# Mutating an antibody Fv against a DUF6036 domain-containing protein

The target was a DUF6036 domain-containing protein from Microbacteriaceae: MTTLNRDAIIDGLRDVIRELHRHGEPASIRIIGGAAILLRYDADRRVTVDIDASIHTNAHLDEIVATIAARRGWPRDWLNNAARTFIPIAAEPLWEPLHDDGVVSIDIATPGSLLAMKLRAARPQRDGADIALLMRLLNVSTVDEAEAVFEHYFPGELPPDKAYPLVESLLAQGLPPAPIPPANPHFGDTRPGAAAR

The starting Fv, with heavy chain (HC) and light chain (LC) each numbered sequentially: VH: EVQLVESGGGLVQPGGSLRLSCAASGFDVGDHAMHWVRQAPGKGLEWVASIYASLGLKYYADSVKGRFTISADTSKNTAYLQMNSLRAEDTAVYYCARLMKRTTRERQGSLDYWGQGTLVTVSS VL: DIQMTQSPSSLSASVGDRVTITCRASQSISNSLAWYQQKPGKAPKLLIYSTSTLQSGVPSRFSGSRSGTDFTLTISSLQPEDFATYYCQQYYFSLRHSTFGQGTKVEIK

Modelled complex:
Amino acid sequence: MTTLNRDAIIDGLRDVIRELHRHGEPASIRIIGGAAILLRYDADRRVTVDIDASIHTNAHLDEIVATIAARRGWPRDWLNNAARTFIPIAAEPLWEPLHDDGVVSIDIATPGSLLAMKLRAARPQRDGADIALLMRLLNVSTVDEAEAVFEHYFPGELPPDKAYPLVESLLAQGLPPAPIPPANPHFGDTRPGAAAR
Amino acid sequence: EVQLVESGGGLVQPGGSLRLSCAASGFDVGDHAMHWVRQAPGKGLEWVASIYASLGLKYYADSVKGRFTISADTSKNTAYLQMNSLRAEDTAVYYCARLMKRTTRERQGSLDYWGQGTLVTVSS
Amino acid sequence: DIQMTQSPSSLSASVGDRVTITCRASQSISNSLAWYQQKPGKAPKLLIYSTSTLQSGVPSRFSGSRSGTDFTLTISSLQPEDFATYYCQQYYFSLRHSTFGQGTKVEIK
């Protein structure tokens, strides 16, 4: 199974941006999950199998994604548009800007929104390391604090019952040290006339 | 022993500003959500604002959004309410209160300790 | 916002009477309701949280109950020190949008 490290994610997004510019098609790409963590919060995070995103565009995105996948030997769904159902509707701060060239914008989910989404899924083996990292980044040190972050993004809900022992166990083990944030990735300047970057 | 002591109330003209302080003792202000609740003369209780300082979470009632700012200084164990663009309808006794920590997996939002309040009067 | 309709707005009762105060929520709030007592010139005091759980140090003559969106505070045998105004509070969203009933003033006959 092909996996994507941080450099692969950046290269793939560069290809997508390049294709969108070539066809003059605007797009808004909003990234969640492990790819968001790799891009903004921990460059040394374990690799991911795909990029989960919410993408708004008139472009034939499936063709662009499939063409890049064929050229690079990646899975056809290495970038998917399946994130919408997981994203909180009415909360701030939900996104941090990563890239905006006037045609294509890329946003990354904030640590709080990522924590809330991962607590809602509550998958101990799949998300435990990410939850521990996100709790460190947010200075969450109690279950009450984790619940407060969750309710901020999902008002009137409680985390699933299984999220509580997961959080308790991660706190008891000790949270990892905060990683040094990676530099913002450079996606290249795809606009005409931008020479000295 | 848990104590909350408000200060900074007074008489102010409409459009003026005041900063209220809530000095806490017996617990760390960063470890609890702190609330401001006000009571107009002869009226009931109205939630105004909340802060969870260790998380940077802040919430405001619609009646005060954009005019009031809640904050905390954990090194002084004190919460604050900065009130700008004050209006006559902001006249009230302002209480600070502490959100009770949960003892079960039930939702918690009750206020187990209150200060004695500080009076804010907005009058020409 | 979730509206809390509290009734009655005032009542008079004698020492030893059973007193009942009701709050109705405009929508489901589960058990996220507290009751407070406020004496003149004093801050409110938490009596009951989570609908029916007595706060430490609160006399057992105070009790809380729920039927759907209707919540009840009961004082089984009114004492002279129970002269006060009582408020319900919904806290469905725990950190925000809390609303209180308008209060019930209990006066001793």

All structures and effects here were computed, by comparing predicted interfaces, rather than measured.

## 1. HC L57F

HC L57, in CDR-H2, rested against A148 and H152 on a target helix. Replacing it with phenylalanine raised predicted affinity sharply, and this candidate became the reference. HC F57 lay against target V149 and H152. Its broad ring probably covered this partly nonpolar patch better than leucine did.

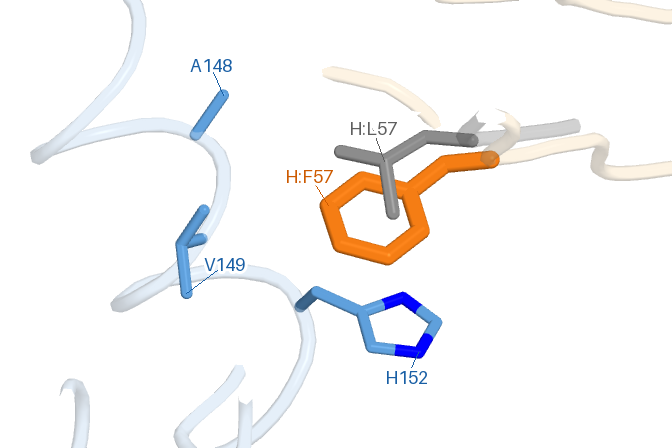
HC L57F beside target A148, V149 and H152, with the old side chain gray, the new one orange and target residues blue. Each close-up shows one of several predicted models, with close polar atoms joined by dashes; the description keeps to bonds found in a majority of the models.

## 2. HC F57Q, HC R105M, LC Y92S

HC F57 covered target V149 and H152, HC R105 in CDR-H3 touched target Y164, and LC Y92 in CDR-L3 grazed target G156. Predicted affinity fell steeply. No reliable complex emerged, so the new contacts were unknown. Exchanging the ring at HC 57 for a polar amide was a plausible cause, though the mutations were not separated.

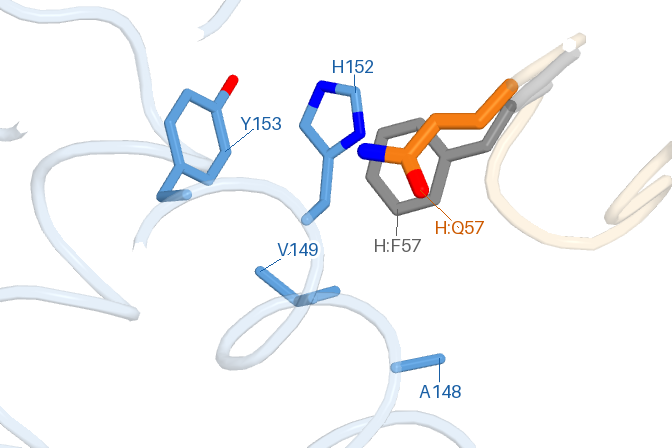
HC F57Q, overlaid on the earlier pose, near target A148, V149, H152 and Y153.

## 3. HC Y52E, HC Y59N, LC Y92I, LC F93Y

In CDR-H2, HC Y52 lay against target E145 and A148, while HC Y59 touched and hydrogen-bonded to target H152. LC Y92 brushed target G156, and LC F93 sat on target P155 and G156. The result was a large fall in predicted affinity, with the binder's placement uncertain. Glutamate beside target E145 could have been repelled, and asparagine may have been too short to reach H152.

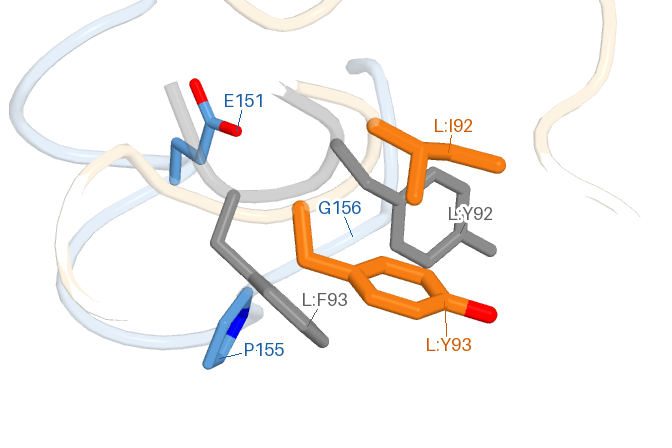
LC F93Y and LC Y92I, overlaid on the earlier pose, near target E151, P155 and G156.

## 4. LC R96V

LC R96, in CDR-L3, hydrogen-bonded to the backbone of target E151 and H152 and leaned on P155. This mutation alone made predicted affinity fall heavily and left no trustworthy pose. Backbone carbonyls near the end of a helix welcome a positively charged donor, and valine presumably lacked both the reach and the chemistry to serve them.

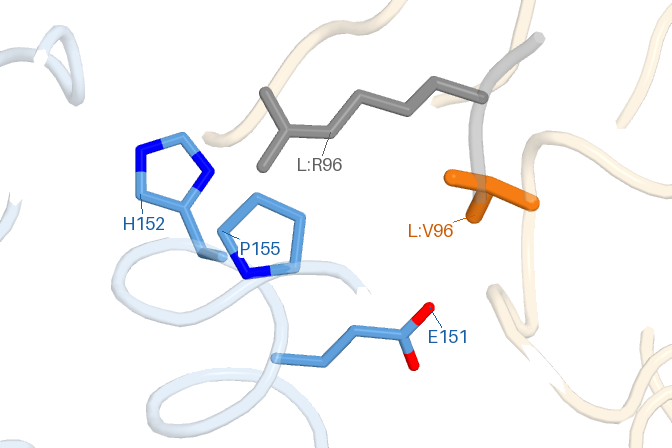
LC R96V with target E151, H152 and P155.

## 5. HC Y52M, HC Y59N, HC R102N

The two tyrosines contacted target E145, A148 and H152, while HC R102 in CDR-H3 formed a salt bridge with target E147. Predicted affinity fell far below the reference, and the complex could not be modelled with confidence. Losing aromatic surface and a complementary charge could both have mattered.

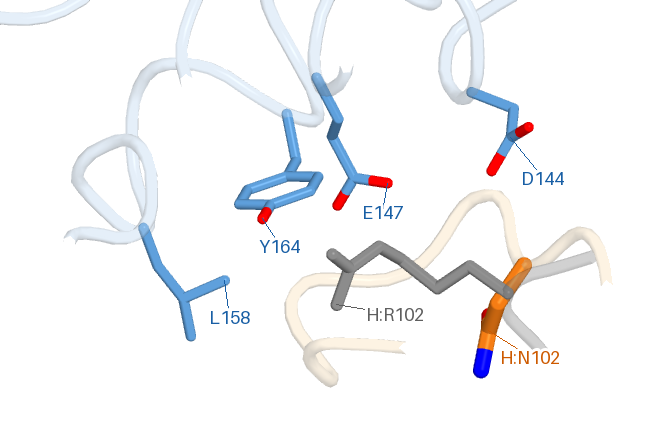
HC R102N, overlaid on the earlier pose, near target D144, E147, L158 and Y164.

## 6. HC F57L, HC S110G, LC S32Y

HC F57 sat on target V149 and H152, whereas HC S110 in CDR-H3 and LC S32 in CDR-L1 had no consistent target contact. With these mutations, predicted affinity fell. HC L57 returned to target A148 and H152, HC G110 made no lasting contact, and LC Y32 only skimmed target L158. HC R107 gained a hydrogen bond to the backbone of target E157. Given candidate 1, giving up phenylalanine was the likeliest cost.

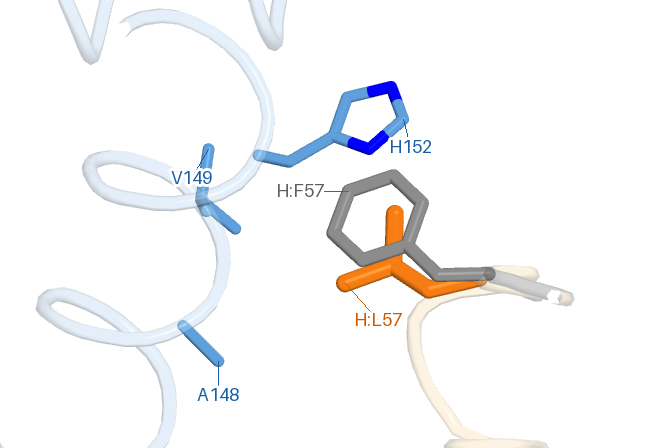
HC F57L with target A148, V149 and H152.

## 7. HC S54K, HC K101N, HC R105E, LC Y92V

HC S54, in CDR-H2, hydrogen-bonded to target E145, and HC R105 touched target Y164. HC K101 in CDR-H3 and LC Y92 only grazed target D144 and G156, respectively. Predicted affinity rose, and the reference took on all four mutations.

HC K54 formed a salt bridge with target E145 and hydrogen-bonded to S141 and the N139 backbone in the adjoining loop. HC N101 and LC V92 stayed marginal, HC E105 had no stable contact, and LC F93 gained contact with target E157 and L158. Lysine's length and charge offered a likely explanation, but it was never tested alone.

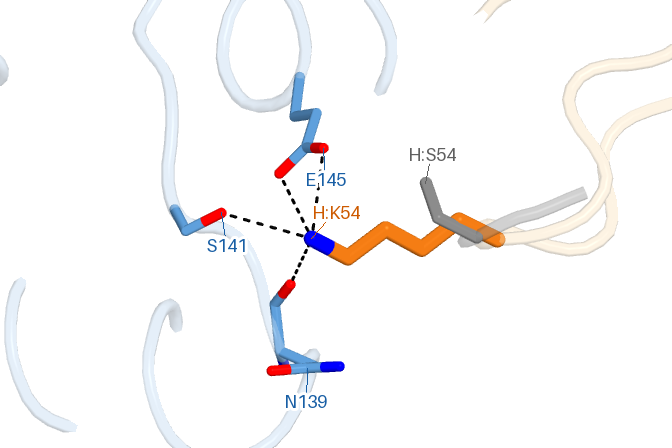
HC S54K with target N139, S141 and E145.

## 8. HC N101R

HC N101 made only glancing contact with target D144. With arginine there, predicted affinity held about level, and the reference was kept. HC R101 was just as peripheral, while neighbouring HC R102 exchanged a salt bridge with target D144 for simple packing. A positive charge near an acid was apparently not enough by itself.

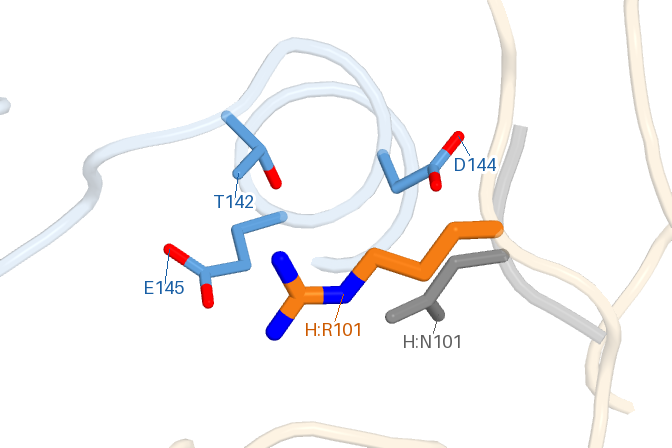
HC N101R with target T142, D144 and E145.

## 9. HC K54R, HC F57L, HC R107T

HC K54 engaged target N139, S141 and E145, and HC F57 now covered target A148, V149 and H152. HC R107, in CDR-H3, formed salt bridges with target E147 and E151 and touched L158. A steep fall in predicted affinity followed, without a dependable pose. Leucine had already looked inferior at HC 57, and threonine could not pair charges with the glutamates. Whether arginine could replace lysine at HC 54 remained open.

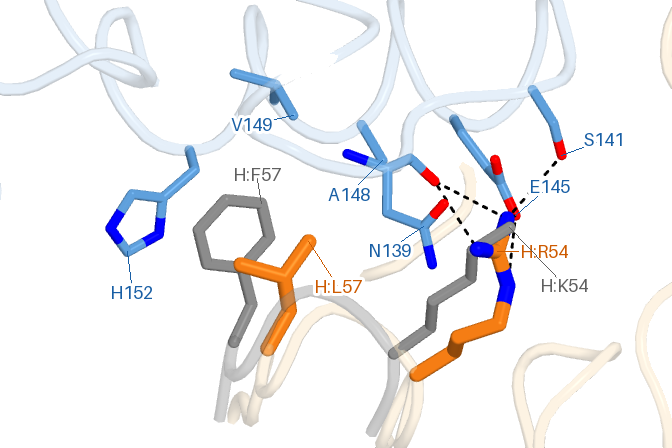
HC K54R and HC F57L with target N139, S141, E145, A148, V149 and H152.

## 10. HC L55A, HC F57M, HC Y59R

These CDR-H2 residues lined the target helix, HC L55 against E145 and V149, HC F57 against A148, V149 and H152, and HC Y59 against H152. Predicted affinity fell sharply, and no convincing arrangement was found. Shortening the leucine and removing both rings probably spoiled the loop's fit, though their individual shares were unknown.

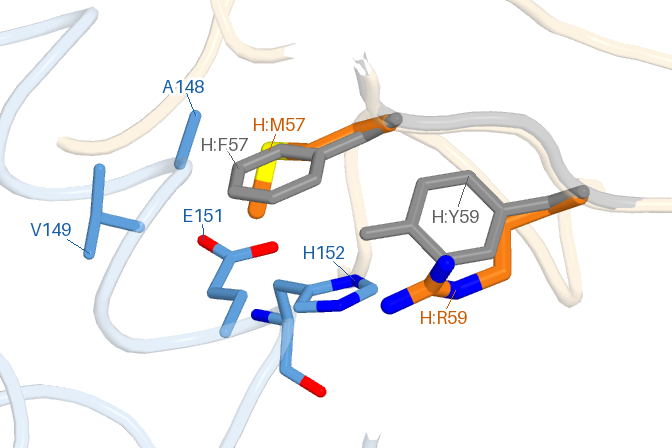
HC F57M and HC Y59R, overlaid on the earlier pose, near target A148, V149, E151 and H152.

## 11. HC F57D, HC Y59N, LC R96F

All three original residues met target H152, HC F57 by packing, HC Y59 by packing and hydrogen bonding, and LC R96 through the target's backbone. The candidate suffered a large fall in predicted affinity, and its pose was unresolved. Aspartate seemed ill suited to a nonpolar patch on an acidic helix, and phenylalanine, like valine earlier, could not supply the hydrogen bonds of LC R96.

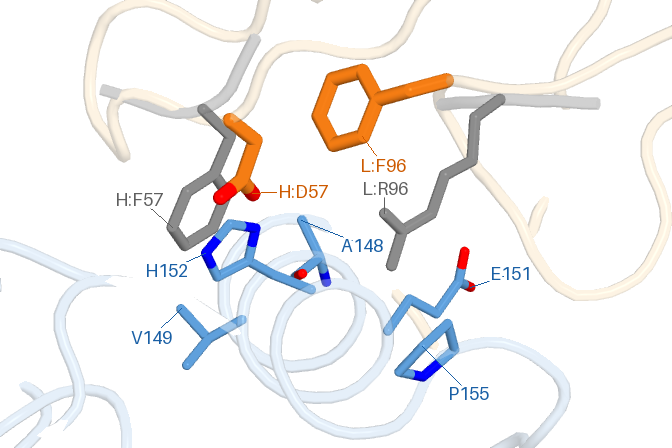
LC R96F and HC F57D, overlaid on the earlier pose, near target A148, V149, E151, H152 and P155.

## 12. HC L55N

HC L55 nestled against target E145 and V149. On changing it to asparagine, predicted affinity fell a long way, and the binder could not be placed reliably. The two side chains are similar in size, which suggested that this position needed nonpolar character. Burying an amide against valine would cost it hydrogen bonds to water with little in return.

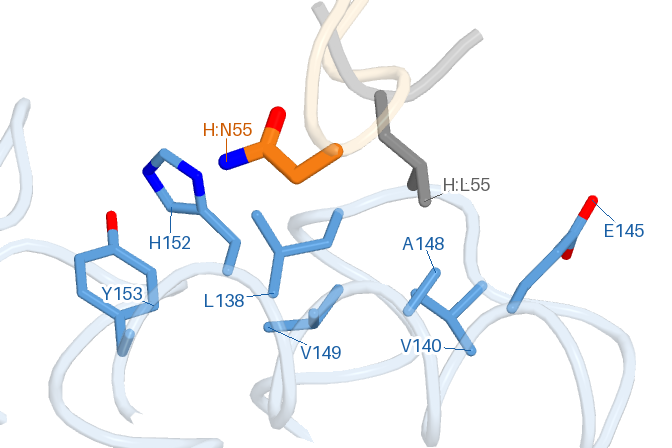
HC L55N with target L138, V140, E145, A148, V149, H152 and Y153.

## 13. HC H32Y, HC N101R, LC L95R

HC H32 in CDR-H1 had no regular target contact, HC N101 brushed target D144, and LC L95 in CDR-L3 touched target A148. Together the mutations produced a rise in predicted affinity, and this candidate became the reference.

LC R95 kept the contact with target A148, formed salt bridges with D144, E147 and E151, and hydrogen-bonded to the D144 backbone. HC R101 settled against target D144, while HC Y32 still had no steady partner. HC Y52 gained a hydrogen bond to target D144, although HC R102 lost its salt bridge to that residue and LC S94 its backbone hydrogen bond to target E151. Since HC N101R alone had made little difference, placing LC R95 among the acids was the most plausible source of the gain.

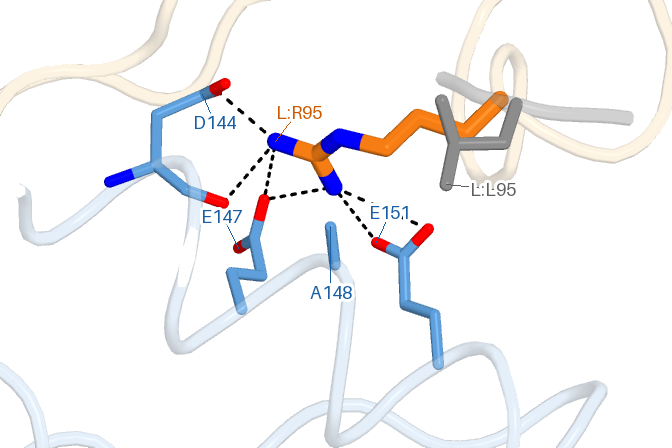
LC L95R with target D144, E147, A148 and E151.

## 14. HC R107K, HC S110N, LC R95L

HC R107 now rested on target L158, HC S110 had no steady contact, and LC R95 paired with the target's acidic cluster. Predicted affinity fell. LC L95 retained only target A148, and neither HC K107 nor HC N110 held a contact. HC R102 regained its salt bridge with target D144, but HC Y52 and HC R101 lost their hold on that residue. This supported the value of LC R95, although losing the L158 contact may also have contributed.

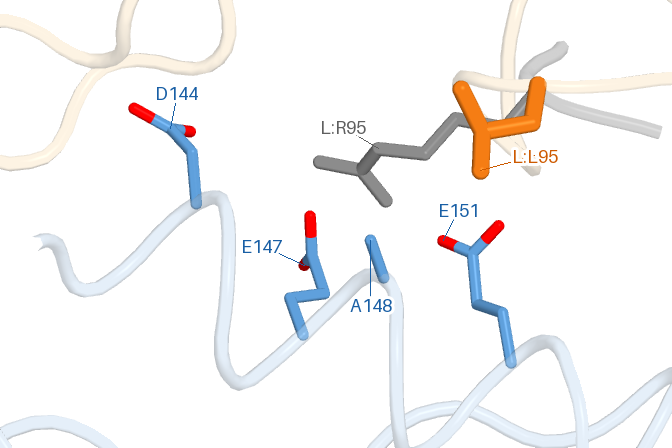
LC R95L with target D144, E147, A148 and E151.

## 15. HC F57D, HC R102Y, LC R95W

HC F57 covered the patch around target V149. HC R102 lay along target V143, D144, E147 and Y164, salt-bridging E147, and LC R95 engaged target D144, E147 and E151. Predicted affinity fell drastically, with no credible pose. Removing positive charges while adding a negative one probably worked against this acidic surface.

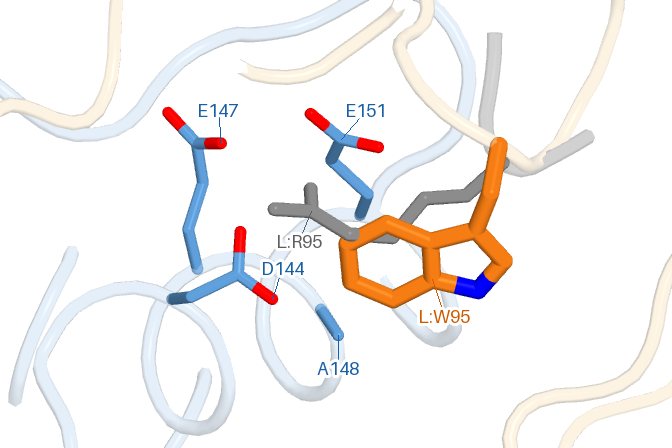
LC R95W, overlaid on the earlier pose, near target D144, E147, A148 and E151.

## 16. HC R102P

Besides its packing and its salt bridge with target E147, HC R102 hydrogen-bonded to target Y164 and, through its own backbone, to target D144. Proline brought a large fall in predicted affinity. HC P102 touched only target D144, while HC R101 lost contact with that residue and HC T104 with target Y164. Proline has neither a charge nor a backbone NH, and its rigidity may also have reshaped CDR-H3.

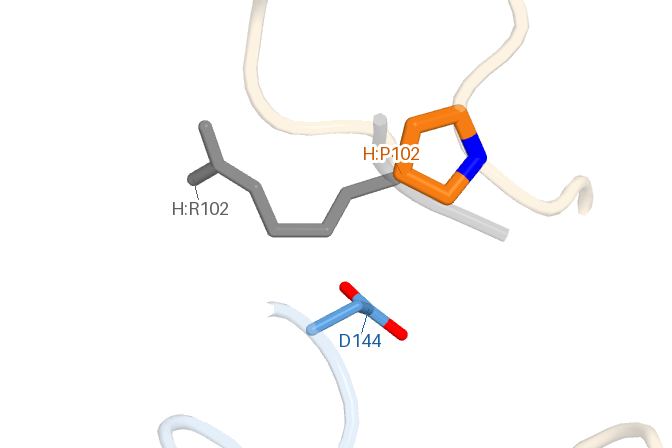
HC R102P beside target D144, with the earlier binder overlaid on the new pose.

## What the predictions favor

Candidate 13 was the best design overall, with a confidently modelled interface and predicted affinity far above the start. It carried HC H32Y, S54K, L57F, K101R and R105E, with LC Y92V and L95R.

Its sequence was: VH: EVQLVESGGGLVQPGGSLRLSCAASGFDVGDYAMHWVRQAPGKGLEWVASIYAKLGFKYYADSVKGRFTISADTSKNTAYLQMNSLRAEDTAVYYCARLMRRTTEERQGSLDYWGQGTLVTVSS VL: DIQMTQSPSSLSASVGDRVTITCRASQSISNSLAWYQQKPGKAPKLLIYSTSTLQSGVPSRFSGSRSGTDFTLTISSLQPEDFATYYCQQYVFSRRHSTFGQGTKVEIK

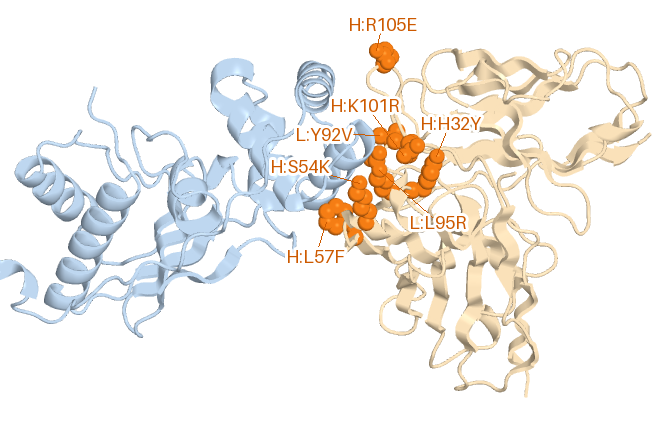
The final complex, with the target pale blue, the binder pale orange and side chains that differ from the start as orange spheres.

The predictions favored nonpolar cover for target A148, V149 and H152. Single mutations supported phenylalanine over leucine at HC 57 and leucine over asparagine at HC 55. Tyrosines at HC 52 and HC 59 flanked this patch, though they were only changed alongside other residues.

Around it, the predictions favored long, positively charged side chains, with HC K54 at target E145, HC R102 at E147, and LC R95 among D144, E147 and E151. LC R96 supplied hydrogen bonding to the target backbone at H152. Both HC R102 and LC R96 were supported by single mutations, whereas HC K54 and LC R95 arrived in combinations.

The changes to avoid were polar or acidic residues on the nonpolar patch, valine at LC 96, proline at HC 102, and stripping positive charge from positions that paired with the target's acids. Extra charge seemed to help predicted affinity only where the side chain could reach and engage a partner.